The surface this binder covered was a largely hydrophobic stretch along two helices of the target and the loop joining them. The target was cell division protein ZapA from a Blastocatellia bacterium, possibly just one domain of it.

Target sequence: MRDPERPTELAEHLLSLAWSQAREVTDFEHVGRVLGNICLGLINISVGLRATYIEVEQLEYTINTLRQRIEKLETAARFQSVGPK

Starting design, a 94-residue minibinder with four helices: DEDDEELREYLKDALKKLKEKFKDSPTLKELFDIFIEALEALDQDEEEALISFVKIYKDAVDFKENNPDLDPQLRRALDILINAMERYIESKLD

Co-folded model of the target and the binder:
């Protein structure tokens, strides 16, 4: 519409429309219309997946950084033990 | 009409760009190729397009069978394509 709230909501609308149209496909023009709506929906889903994929990559970098920091702290703790050992 | 052809070209270009952005996913690349081929078939004569749609239908069914963990929304898009292809192909067979 004018300004879809999210790609996922637009995708749901487009796929619902395409589903309804697909049940009545009888000619080449109808195939074209259904396919157009499916592909618009697919593009919107994929944009959302891409955005999520970027967020997951950022989280993975953060997790790996934390893992490395924990490993360094554990190593330091082994070498910095105090008292008679 | 003319807007439909312009939309088809936009959609093909957009799907090709998405295919590149997801090049690390063979599954998504194949999915996008199925839809790109379907859009390209619409540029053919109806008789040639029918032959292409039969191949696309088979490829889409095989792809769905080979990818049971496909994202639910992507699977729904694929199901709609399969159903549309099946209905059209049946309408053209005696």
């Amino acid at each position: 519409m004018r300004d879809p709230e999210r790609p996922t909501e637009l995708a749901e609308h487009l796929l619902s429309l395409a589903w309804s149209q697909a049940r009545e496909v009888t000619d080449f023009e109808h195939v074209g219309r259904v396919l157009g709506n499916i592909c618009l929906g697919l593009i919107n889903i994929s944009v959302g997946l891409r955005a999520t994929y970027i967020e997951v990559e950022q989280l993975e970098y953060t997790i790996n950084t934390l893992r490395q920091r924990i490993e360094k702290l554990e190593t330091a703790a082994r070498f910095q033990s105090v008292g008679p050992k | 009409d003319e807007d439909d052809e312009e939309l088809r070209e936009y959609l093909k270009d957009a799907l090709k760009k998405l295919k590149e952005k997801f090049k690390d996913s063979p599954t998504l690349k194949e999915l996008f190729d199925i839809f790109i081929e379907a859009l390209e078939a619409l540029d053919q004569d109806e008789e040639e397009a029918l032959i292409s749609f039969v191949k696309i239908y088979k490829d889409a069914v095989d792809f769905k069978e080979n990818n049971p963990d496909l994202d639910p929304q992507l699977r729904r898009a694929l199901d709609i394509l399969i159903n549309a292809m099946e209905r059209y192909i049946e309408s053209k067979l005696d």

Every structure and binding outcome here was computed, and none was measured. Each mutant was made from, and compared with, the incumbent, meaning the best design so far.

## Mutant 1: A41W and S91D

Binder A41, in helix 2, only grazed target F28, and binder S91, in helix 4, grazed target T26. The pair was predicted to impair binding. No reliable pose emerged, so crowding by the tryptophan was only one possible cause.

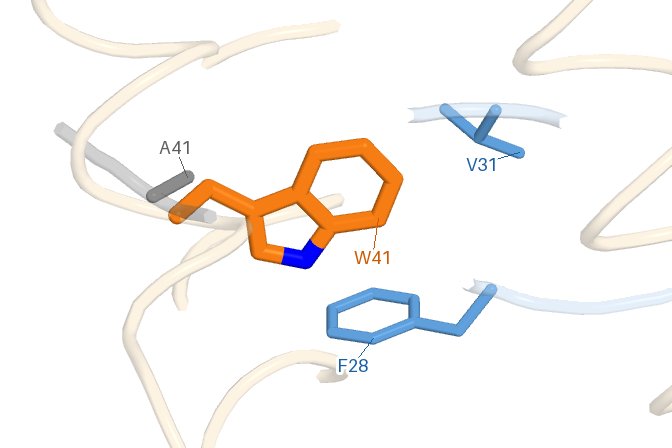
A41W beside target F28 and V31, with the old side chain gray, the new one orange and target residues blue. In every panel, a dashed line is a polar contact in that particular model; the description keeps to bonds found in a majority of the models.

## Mutant 2: L15K and I80W

Binder L15, in helix 1, rested on target C39, L42 and I43, while binder I80, in helix 4, met target L15, A18, W19 and I38. Computed binding went down sharply. The complex could not be modelled confidently. A charge in one greasy patch or a bulky ring in the other could have been responsible.

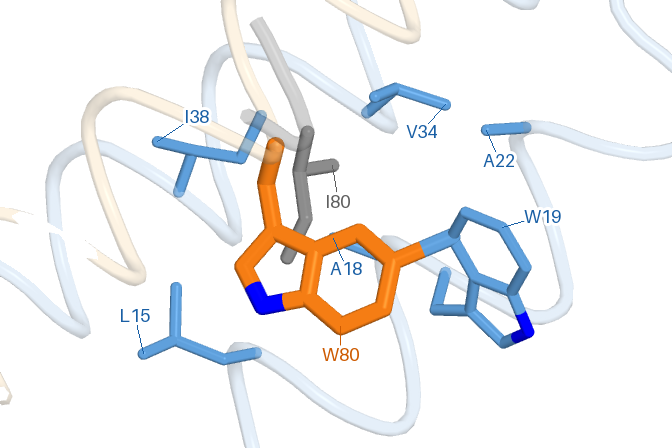
I80W among target L15, A18, W19 and I38.

## Mutant 3: A38V and L74N

Binder A38, in helix 2, lay against target L35, and binder L74, in helix 4, against target I45. This mutant came out behind in the prediction. Its placement was uncertain, but valine may have fitted the helix poorly, or polar asparagine may have sacrificed a hydrophobic contact.

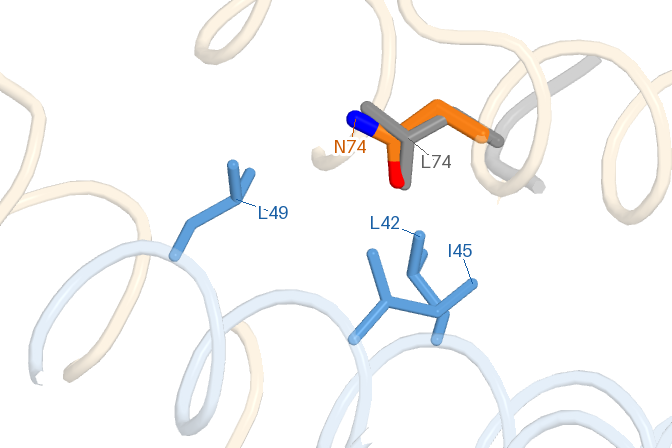
L74N near target L42, I45 and L49.

## Mutant 4: L42E and L81K

Binder L42, in helix 2, covered target F28, G32 and L35, and binder L81 brushed target L35 and I38. Predicted binding was much weaker. There was no dependable pose, though both edits put charges beside nonpolar surface, where shedding water was probably costly.

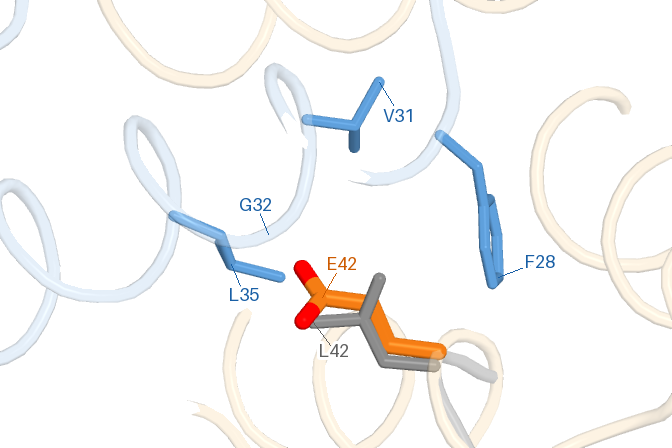
L42E laid onto the earlier design's pose, with target F28, V31, G32 and L35.

## Mutant 5: A77E and A84I

In helix 4, binder A77 touched target L15, while binder A84 scarcely reached target A22, V25 and V34. Computed binding was about the same. E77 lay along target I38, G41, L42 and I45, and I84 packed against target A22, V31 and V34. Better filling by isoleucine may have offset a charge among hydrophobic residues, but neither edit was tried alone.

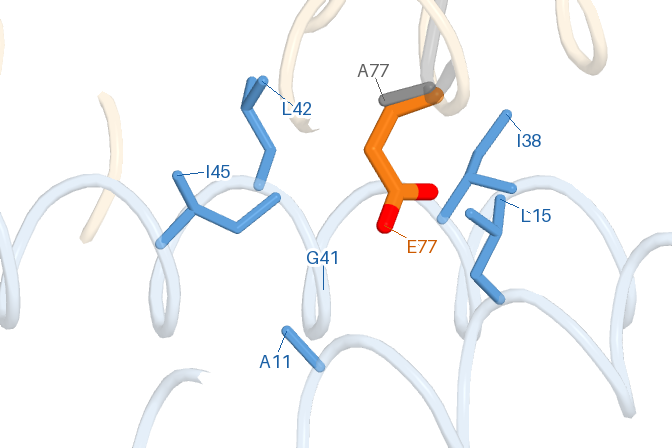
A77E with target L15, I38, G41, L42 and I45, the old binder laid onto the new pose.

## Mutant 6: F35N

Binder F35, in helix 2, spanned target L35, I38, C39 and L42. The edit was computed to be roughly neutral. N35 kept target C39 and L42, while binder F53 picked up target L35, binder L81 settled onto target I38, and binder R76 formed a salt bridge with target E12. Those gains may have compensated for the missing ring.

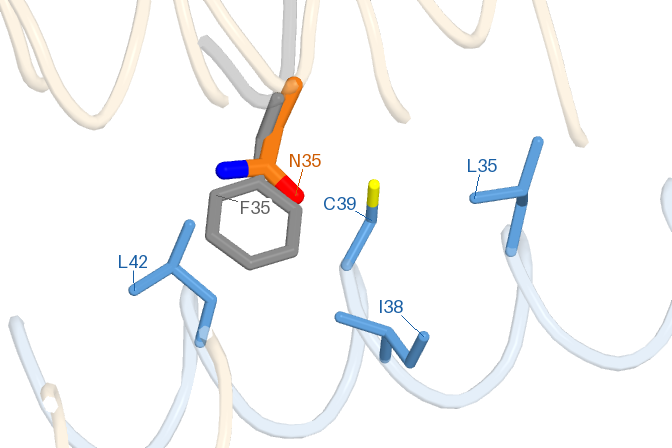
F35N facing target L35, I38, C39 and L42.

## Mutant 7: L81V and A84S

Binder L81 lightly touched target L35 and I38, as binder A84 did target A22, V25 and V34. The combination was computed to be unfavorable. It gave no trustworthy pose. Shortening one side chain and making the other polar plausibly left helix 4 less suited to this hydrophobic patch.

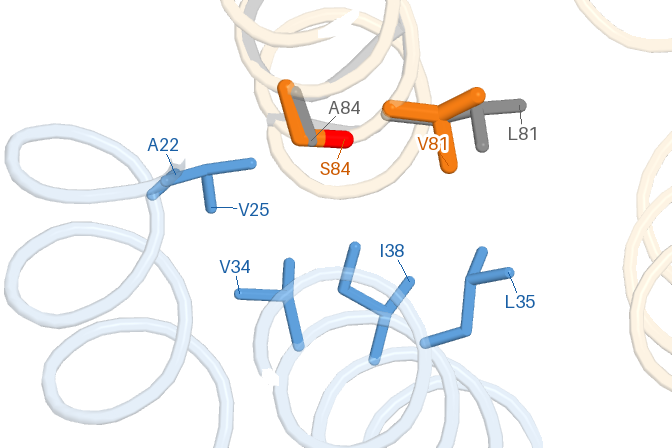
L81V and A84S near target A22, V25, V34, L35 and I38.

## Mutant 8: L74I

Binder L74 leaned on target I45. With isoleucine there, predicted binding hardly moved. I74 held the same contact, although binder L15 lost target L42. The site apparently accepted either shape of hydrophobic side chain.

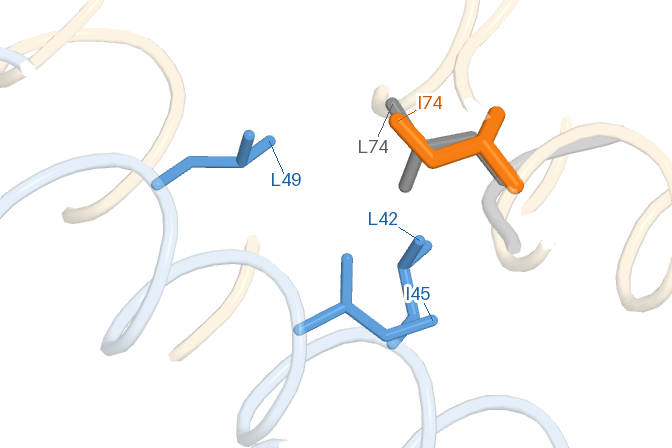
L74I beside target L42, I45 and L49.

## Mutant 9: E46M

Binder E46, in helix 3, lay against target F28. The mutant came out about level in the prediction. M46 met the same ring, and binder K92 gained a hydrogen bond to the backbone of target T26. The ring contact probably relied on side-chain carbons, which both glutamate and methionine offer.

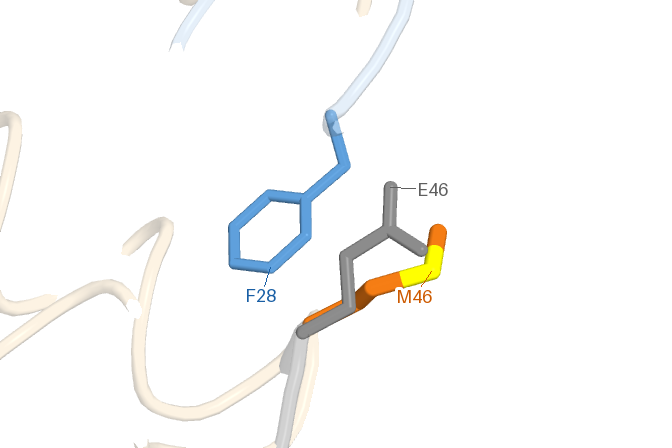
E46M next to target F28.

## Mutant 10: L15V and S91Q

Binder L15 contacted target C39, L42 and I43, and binder S91 skimmed target T26. The edits were predicted to leave binding essentially unchanged. V15 retained only target C39, and Q91 grazed target V25 and T26. Binder L18 took up target L42, perhaps making up for valine's shorter reach.

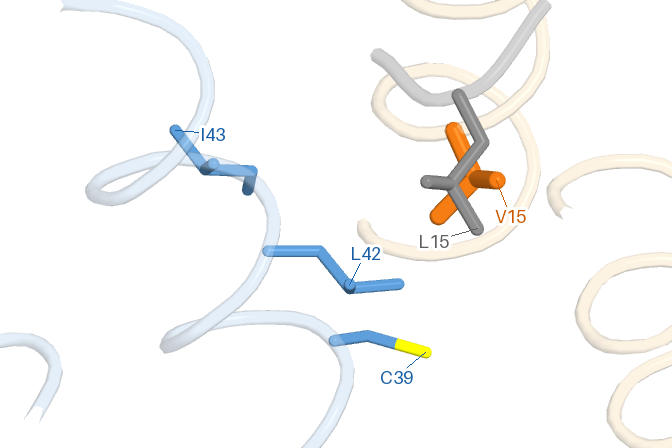
L15V opposite target C39, L42 and I43.

## Mutant 11: D24L and I80L

Binder D24, in a loop, just reached target Y53, and binder I80 sat among target L15, A18, W19 and I38. Computed binding stayed close to the incumbent's. L24 found no lasting target contact, while L80 lost target A18 but kept the rest. Leucine's similar size and chemistry likely made it an adequate substitute for isoleucine.

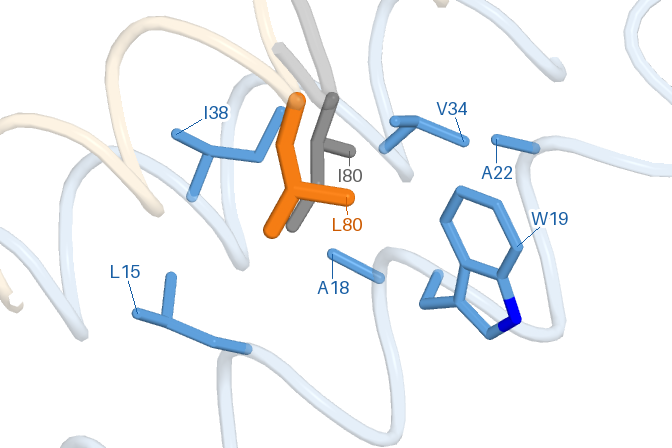
I80L with target L15, A18, W19 and I38.

## Mutant 12: L31W and S91E

Binder L31, in helix 2, made glancing contact with target L42, as binder S91 did with target T26. This mutant fell far behind in the prediction. No convincing pose was found. Tryptophan may have been too large, but the acid was also suspect: both mutants with a negative charge at binder position 91, near the loop carrying target D27, lost ground.

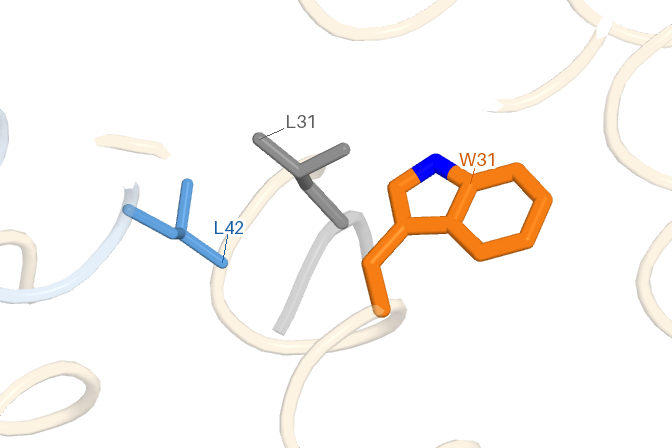
L31W laid onto the earlier design's pose, beside target L42.

## Mutant 13: L39M and A77G

Binder L39, in helix 2, pressed against target L35 and C39, and binder A77 against target L15. Predicted binding was weaker, leaving the starting design as the incumbent. Without a reliable pose, contacts could not explain the drop. Glycine may have loosened helix 4, or flexible methionine may have fitted less snugly.

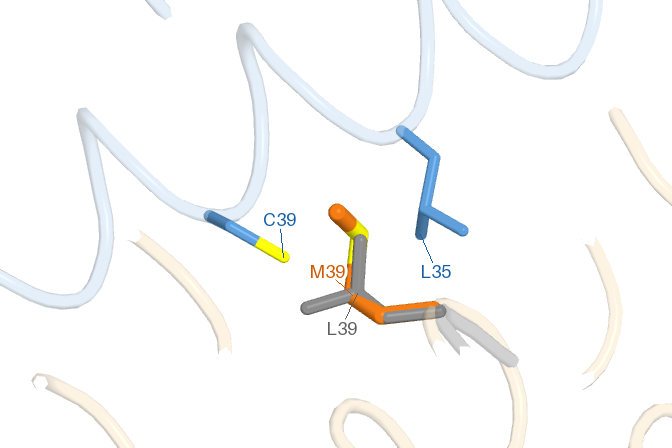
L39M near target L35 and C39.

## Mutant 14: Q73E and A84L

Binder Q73, in helix 4, hydrogen-bonded to target E12 and touched target I45, while binder A84 scarcely reached target A22, V25 and V34. Computed binding went up greatly, and both edits were carried forward. E73 kept target I45 but lost the hydrogen bond. L84 nestled among target A22, V25, V31, V34 and L35.

Filling that hydrophobic hollow seemed the likelier cause, though the edits were never separated. Isoleucine in mutant 5 had brought no net gain, but it had not packed against target V25 or L35 and had come with A77E.

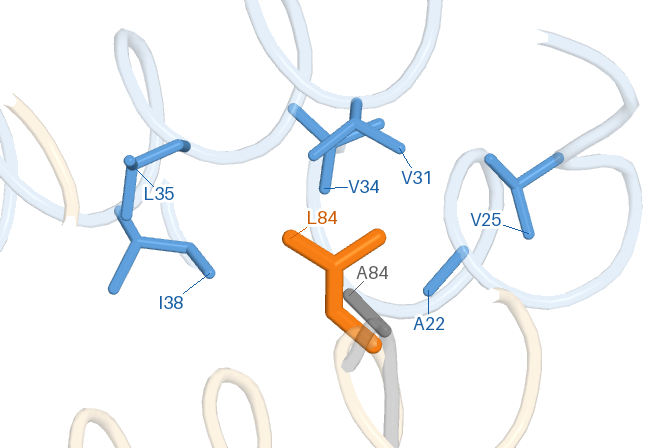
A84L among target A22, V25, V31, V34, L35 and I38.

## Mutant 15: F32Y

Binder F32, in helix 2, rested against target L42 and S46. The edit was predicted to improve binding and became part of the incumbent. Y32 stayed on target L42 and hydrogen-bonded to target S46. Meanwhile, binder L15 regained target L42 and binder A77 lost it. Tyrosine probably helped by giving the serine a polar partner while preserving the ring's packing.

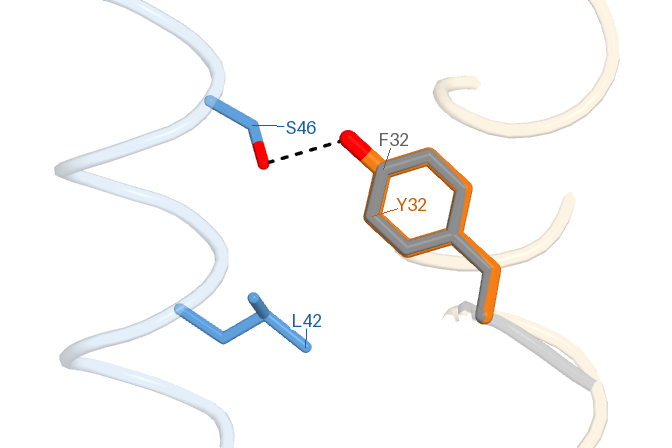
F32Y with target L42 and S46.

## Mutant 16: D1S and I80V

Binder D1, at the N-terminus, had no persistent target contact, and binder I80 met target L15, A18, W19 and I38. The pair came out ahead in the prediction, and both edits were kept. S1 remained unengaged, V80 preserved isoleucine's partners, and binder L84 gained target I38. The smaller valine may have let helix 4 settle more comfortably, although a contribution from D1S could not be excluded.

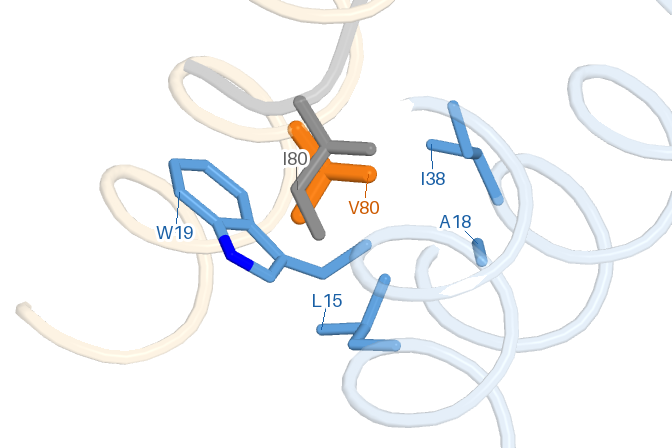
I80V against target L15, A18, W19 and I38.

## The resulting design

Mutant 16 was the best overall, carrying D1S, F32Y, Q73E, I80V and A84L. Its predicted binding was far stronger than the starting design's, and its interface was modelled with confidence.

Final sequence: SEDDEELREYLKDALKKLKEKFKDSPTLKELYDIFIEALEALDQDEEEALISFVKIYKDAVDFKENNPDLDPELRRALDVLINLMERYIESKLD

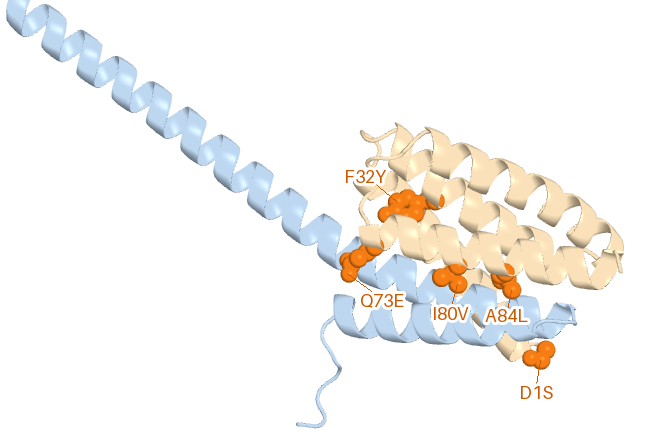
The whole final complex, with the target pale blue, the binder pale orange and side chains that differ from the start as orange spheres.

## What the target wanted

The predictions favored a broad hydrophobic face. Binder L11, L15, L18, F35, L39 and L42 covered the target helix from F28 to S46, with binder F53 and Y88 around target F28 and V31. The best design placed leucine at binder position 84 in the hollow around target A22 and V34, a compact aliphatic residue at binder position 80 beside target W19, and tyrosine at binder position 32 to hydrogen-bond with target S46. Binder positions 35, 46 and 74 tolerated asparagine, methionine and isoleucine, respectively, without gain.

The warnings were less certain, because each came from paired edits. The predictions favored avoiding charges at binder positions 15, 42 and 81, acids at 91, and tryptophan at 31, 41 and 80. They also leaned against asparagine at 74, glycine at 77 and serine at 84, all along the face of helix 4 that met the target's nonpolar side chains.